User: The target is a Rap1a/Tai family immunity protein from Polynucleobacter, and the starting design is a 74-residue minibinder.

Target sequence: MKYRLYILASSLYVMATAQAVAQEKIRVPSTQEVISTCKTPSSPESRSFCIGYVTAVYDSYMVSRKPKKVESLICMNQPASTRDEVIADLTKWSDKHPEYAMEPAAGNILRFFSERFPCKKSVKR

Starting binder: MSEIEKAMKIIENDEELKDETKAFKKALKKYIAMLKEKEGWSDEELEGFFEGYQQIYISVYLKLKEELKKKKKS

A model of the two together, with the target as the first chain:
């Protein structure tokens, strides 16, 4: 159990490097694809896809770190930003990083979260 | 059947990772219930959330299977 959850956290990071193997059966969307959906959704379903995808990225990271005593890189503070505010910030952040456009979205969403919601006491690492 | 639905059918029948899949489905059901009952999301909105959330779990599942395969060989 604990080992499997620990591998999940490593898998999110390594998933960007193992993209080619998974891509033959199930396509992993690029940052550009997810961000464009978040930015200008064509339907309520597309908007909600964005929210579900981003939520799952965060949940997978937090679950995988729970059995370890390793410091989190993401600290979601209160008072909370709304769901819509976080998505807007994500799209603005992505616009500043066109070099990430073709990379897998999951890794870049984690990168965004760590920059947007940093843990103040973790700066020295 | 969509590619996501085909993949989830396979994943749901995998006894090796059934606890992980059960935990995923439990978390997803909890979100769906909350979004429907407390935020009033439509069926279309709930389907979109469901699809986005599942796509991440499918990627995670594939990685977990790969890691377990390596462990059995070592």
């Amino acid at each position: 159990m604990k080992y499997r959850l620990y591998i999940l956290a490593s898998s999110l990071y390594v998933m960007a490097t193992a993209q080619a193997v998974a891509q033959e059966k199930i396509r992993v969307p690029s940052t550009q694809e997810v961000i464009s959906t978040c930015k200008t959704p064509s339907s309520p379903e597309s908007r909600s896809f964005c929210i579900g995808y981003v939520t799952a990225v965060y949940d997978s990271y937090m679950v995988s770190r729970k059995p370890k005593k390793v410091e989190s890189l993401i600290c979601m503070n209160q008072p909370a930003s709304t769901r819509d505010e976080v998505i807007a910030d994500l799209t603005k952040w992505s616009d500043k990083h066109p070099e990430y456009a073709m990379e897998p979205a999951a890794g870049n969403i984690l990168r965004f979260f760590s920059e947007r919601f940093p843990c103040k006491k973790s700066v020295k690492r | 059947m969509s590619e996501i639905e085909k993949a989830m059918k396979i994943i749901e029948n995998d006894e090796e990772l059934k606890d992980e899949t059960k935990a995923f489905k439990k978390a997803l059901k909890k979100y769906i219930a909350m979004l429907k009952e407390k935020e009033g999301w439509s069926d279309e909105e709930l389907e979109g959330f469901f699809e986005g959330y599942q796509q991440i779990y499918i990627s995670v599942y594939l990685k977990l299977k790969e890691e377990l395969k390596k462990k059995k060989k070592s």

Where do they meet?

Expert: The site is mostly helical, running from target P44 to S64, with R83 and a loop from I26 to P29 alongside. It offers aromatic F49 and Y53, small G52 and A56, and acidic E45 and D59. The binder lays its third helix across this surface, helped by its second helix and the loop between them. All structures and effects on binding here are a model's predictions, with no assay behind them.

User: What happens with G48K, E51Q and L68Y in the binder's third helix?

Expert: Predicted binding is greatly reduced, and the variant has no reliable pose. In the starting design, binder G48 makes a backbone hydrogen bond with target F49, binder E51 rests against that same residue, and binder L68 has no lasting contact. Lysine may be too large for so close an approach, but its effect cannot be separated from the others.

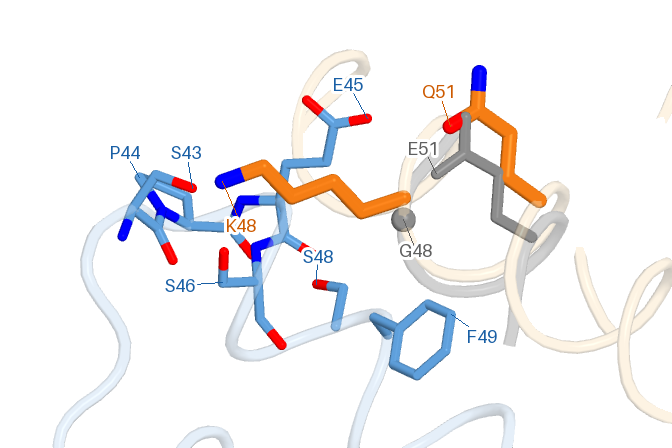
G48K and E51Q laid onto the earlier pose near target E45, S48 and F49, with old side chains gray, new ones orange and target residues blue. Only one of the repeated predictions is pictured each time, with dashes for its possible hydrogen bonds; the description keeps to bonds found in a majority of the models.

User: Back on the starting design, what about E39A, K63R and L64I?

Expert: Predicted affinity is far lower, with no dependable placement of the binder. Alanine cannot keep the salt bridge from E39, in the binder's second helix, to target R83. That is the likeliest cost, since binder K63 only grazes target V14 and binder L64 has no regular partner.

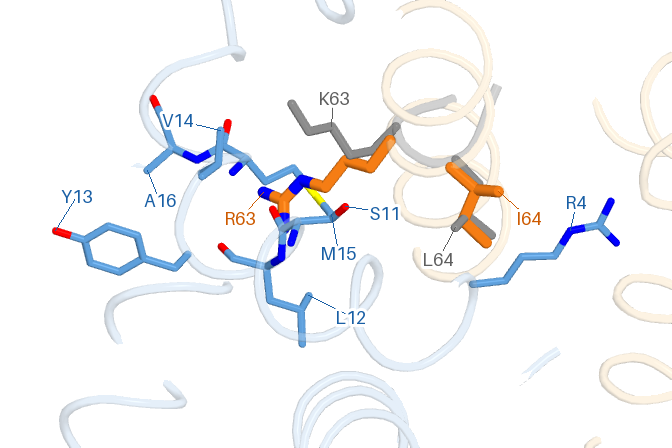
K63R and L64I laid onto the earlier pose, near target S11 through A16.

User: How do E44R and L68Y fare?

Expert: Predicted binding is essentially unchanged, so the starting design stays. Binder E44, in the third helix, lies against target P44 and the like-charged E45. Arginine forms a salt bridge with that glutamate, but the pose shifts and the proline contact goes, perhaps cancelling the benefit. Binder Y68 stays off the target, and its tolerance here suggests it is not the main trouble in the first round.

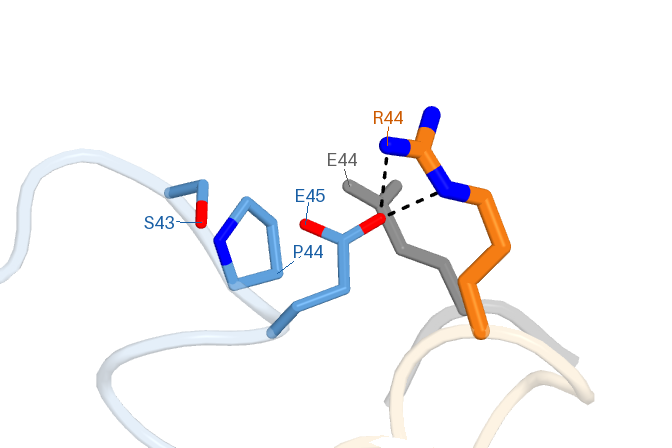
E44R beside target S43, P44 and E45.

User: And E67I with L68F?

Expert: Predicted affinity is about the same, and neither change is kept. Both positions, late in the binder's third helix, lack lasting target contacts before and after, so the added hydrophobic surface probably has nothing to bury against. The pose does shift, bringing binder L62 onto target I26.

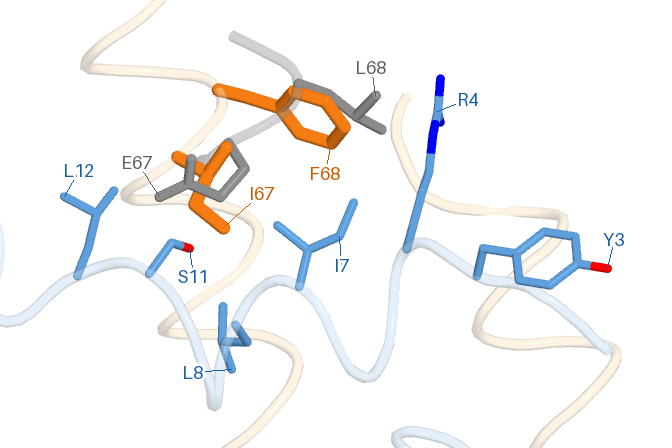
E67I and L68F, shown with target Y3, R4, I7 and L8.

User: What does E45Q do alone?

Expert: It is predicted to strengthen binding, and this becomes the best design so far. The third-helix position keeps its backbone hydrogen bond to target S48 and gives up contact with target P44. In the shifted pose, the first helix engages more: binder K6 meets target E24 and binder I10 meets target A20, though binder E3 also nears the acidic E24. Removing a negative charge may suit a region that includes the target's own E45.

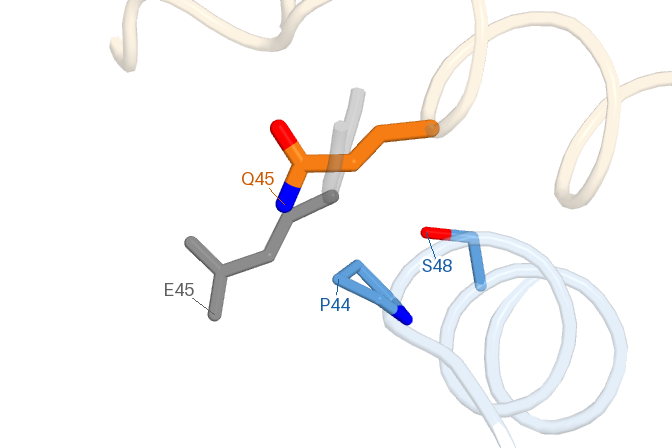
E45Q beside target P44 and S48.

User: With E45Q carried forward, what about G48A and Y53R?

Expert: Predicted binding is reduced. Binder Y53, in the third helix, covers target G52, T55 and A56 and hydrogen bonds to target D59. Arginine still reaches these residues, now forming a salt bridge with the aspartate, while binder A48 presses against target E45 and F49. The pose moves, and binder K6 and I10 lose contacts as the second helix gains some. A flat ring may suit this patch better, or the extra methyl at binder position 48 may displace the helix.

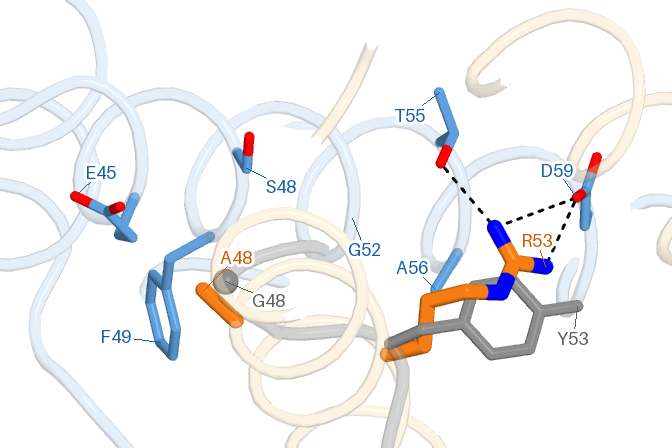
Y53R and G48A with target E45, F49, G52, T55, A56 and D59.

User: What comes of I11T and F49Q?

Expert: The pair is predicted to weaken binding sharply, leaving no trustworthy pose. In the best design so far, binder I11 in the first helix touches target V21, and binder F49 in the third lies over target I51, G52 and T55. A glycine leaves room for a ring to sit against the helix, so losing the phenylalanine is plausibly costly, although both changes replace hydrophobic side chains with polar ones.

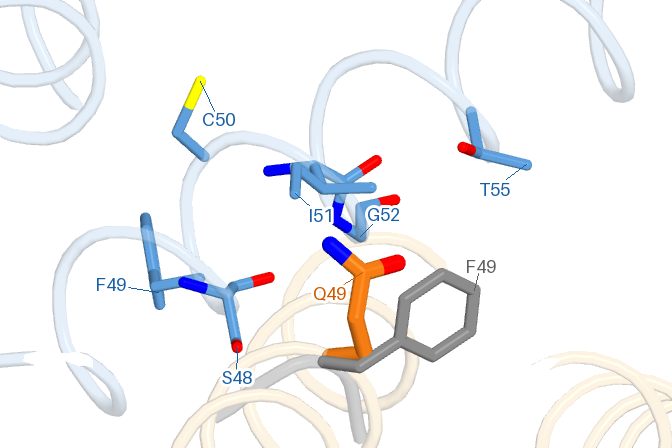
F49Q laid onto the earlier pose, near target S48, I51, G52 and T55.

User: How does F24L do?

Expert: Predicted affinity is lower. Binder F24, in the second helix, has no lasting contact, whereas leucine reaches target D59 and V63, and binder E20 also meets that valine. The pose shifts, however, and binder K6 and I10 leave target E24 and A20. The local gain may not repay those losses.

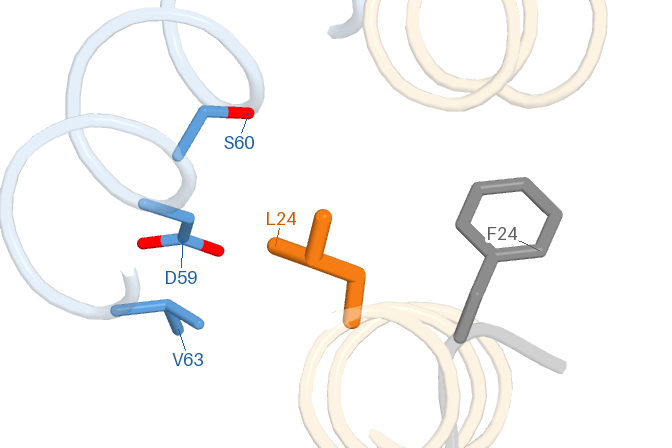
F24L beside target D59, S60 and V63.

User: What about E3R and E47I?

Expert: They are predicted to weaken binding. Arginine in the binder's first helix removes the like-charge pairing with target E24, but settles against target K25, another positive residue. Binder position 47 only brushes target E45 with either side chain. Binder K6, I11 and L62 also lose contacts, which may outweigh any relief from repulsion.

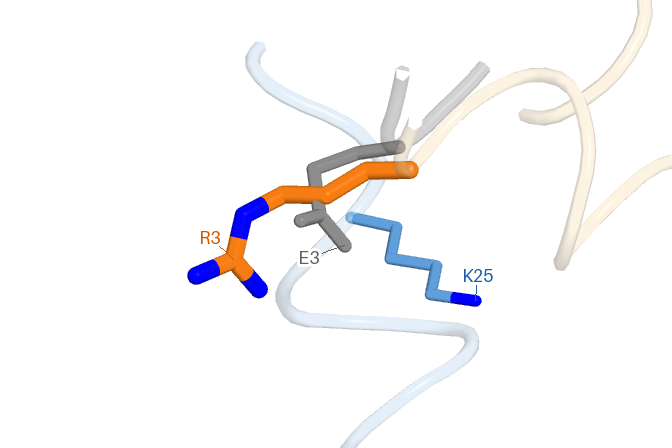
E3R near target K25, with the old binder laid onto the new pose.

User: And S59D?

Expert: Predicted binding is reduced. Neither side chain at this third-helix position holds a target contact, so direct interactions do not explain it. Elsewhere, binder K6, I10 and I58 lose target E24, A20 and I26 respectively, suggesting an indirect disturbance.

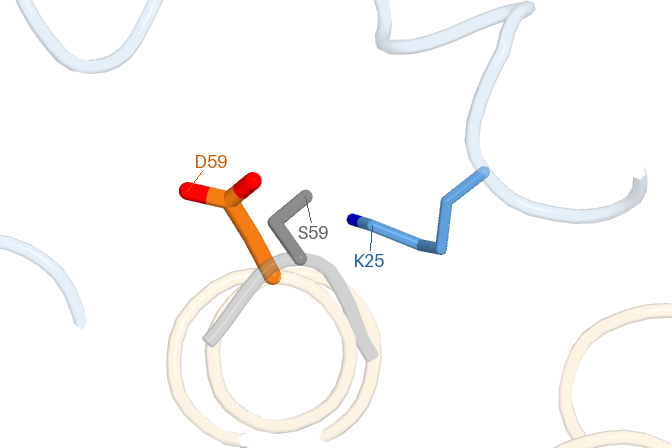
S59D shown with target K25.

User: What is the effect of W41Y, G52S and Q55R?

Expert: Predicted affinity is much lower, and the binder cannot be placed with confidence. Beforehand, the binder's loop residue W41 rests on target S48 and I51, and binder G52 skims target F49, G52 and Y53. Binder Q55 hydrogen bonds to the backbone of target R27 and touches target P29 and Y53. A smaller ring, a crowded glycine site or a lost hydrogen bond could each be responsible.

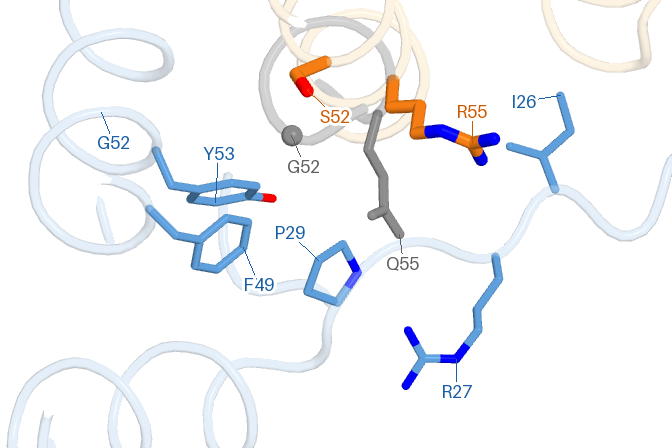
Q55R and G52S with target R27, P29, F49, G52 and Y53.

User: How about G52P with L62I?

Expert: Predicted binding is reduced. Proline makes fuller contact than glycine with target F49, G52 and Y53, but the pose shifts and first-helix contacts are lost. Isoleucine at binder position 62 also drops leucine's contact with target V21. Proline lacks the backbone hydrogen that a helix uses for bonding, so it may distort the third helix, though either change could contribute.

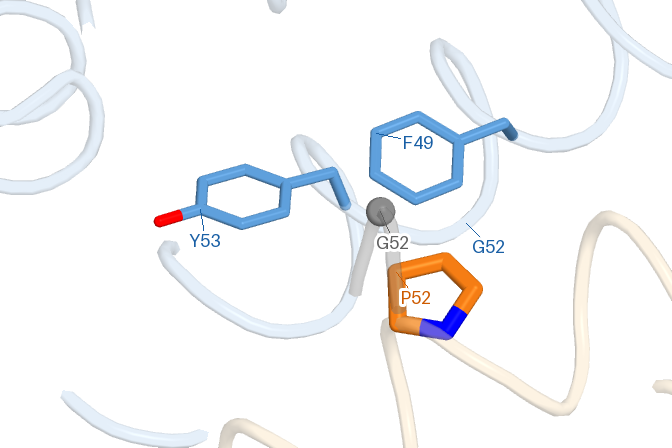
G52P against target F49, G52 and Y53.

User: What happens with N13S, E51K and I56A?

Expert: Predicted binding is improved, and all three join E45Q in the best design so far. Lysine at binder position 51 turns a like-charge pairing with target E45 into a salt bridge while still lying against target F49. Alanine at binder position 56 keeps target Y53 and A56 but no longer reaches target V57. The pose shifts, bringing binder E44 onto target P44 and binder V60 onto target S60 at the expense of first-helix contacts. Binder position 13 stays off the target. The charge reversal is an appealing explanation, but the smaller alanine might also help the helix settle, and neither is tested alone.

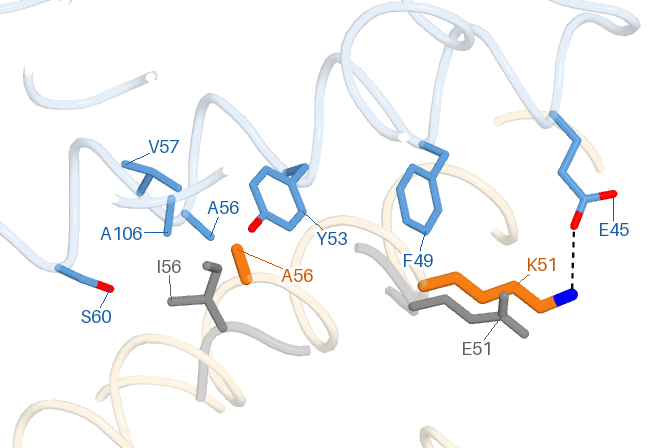
I56A and E51K with target E45, F49, Y53, A56 and V57.

User: From that design, what does K51R do?

Expert: Predicted binding is effectively unchanged, so lysine stays. Arginine makes the same salt bridge with target E45 and the same contact with target F49. Either long, positive side chain appears to serve.

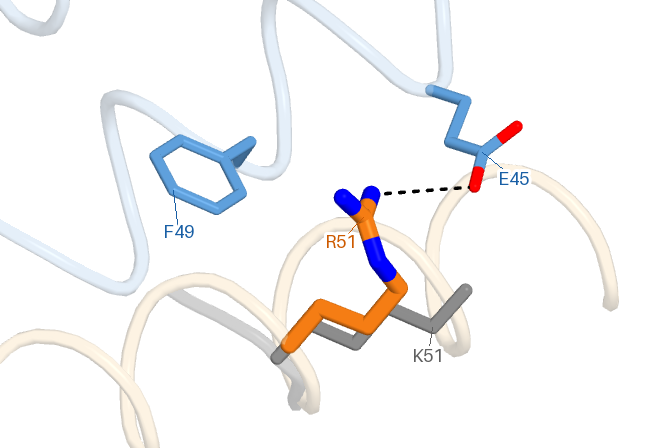
K51R beside target E45 and F49.

User: And G52W?

Expert: It is predicted to weaken binding severely, and no reliable pose emerges. Binder G52 lightly touches target F49, G52 and Y53, where the helices apparently pass too closely to admit tryptophan. This single change supports a need for glycine, consistent with the rounds that include serine or proline here.

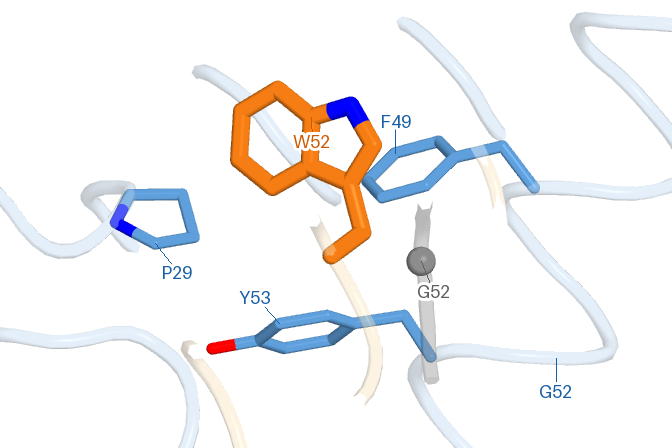
G52W with target P29, F49, G52 and Y53.

User: What about F24L together with Y31H?

Expert: Predicted affinity is higher, and both second-helix changes are kept. Binder H31 retains tyrosine's contact with target T55 and its hydrogen bond to target D59, but no longer presses against that aspartate. Binder L24 now lies on target D59, S60 and V63, binder E20 and A23 reach that valine, and binder Y53 closes onto the aspartate. Some third-helix contacts go, including the backbone hydrogen bond from binder G48 to target F49. Since F24L alone lowers predicted affinity in an earlier design, context seems to matter: the smaller histidine may let the helix approach, or the intervening changes may accommodate leucine.

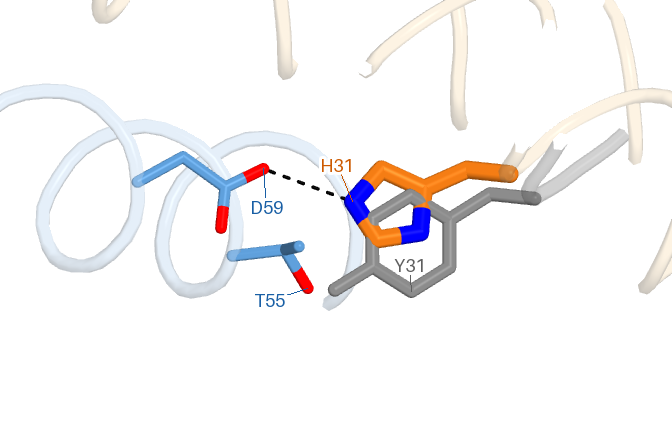
Y31H beside target T55 and D59.

User: Which design is best overall?

Expert: The one carrying N13S, F24L, Y31H, E45Q, E51K and I56A. Its predicted binding is greatly improved over the start, and its interface is modelled with confidence.

Final binder: MSEIEKAMKIIESDEELKDETKALKKALKKHIAMLKEKEGWSDEQLEGFFKGYQQAYISVYLKLKEELKKKKKS

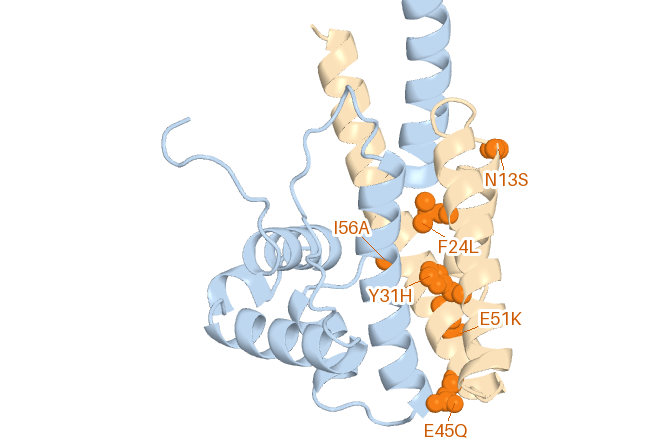
The final complex, with the target pale blue, the binder pale orange and side chains that differ from the start as orange spheres.

User: What does this target want from a binder?

Expert: The predictions favor a close-fitting helix with aromatic support. Binder W41, F49 and Y53 cover the target helix from S48 to D59, while glycines at binder positions 48 and 52 appear to permit a close approach. Alanine suffices at binder position 56, and binder Q55, S59 and L62 engage the target loop.

Near target E45, the favored design has neutral glutamine at binder position 45 and a long, positive side chain at 51, while binder E39 supplies an acid for target R83. Around target D59 and V63, it pairs a hydrogen-bonding histidine at binder position 31 with leucine at 24.

The predictions argue most directly against bulk at binder position 52 and aspartate at 59. Combined changes also caution against enlarging binder G48, putting proline mid-helix, removing the E39 salt bridge or replacing the central aromatics. A new contact seems worthwhile only when the rest of the interface can accommodate it.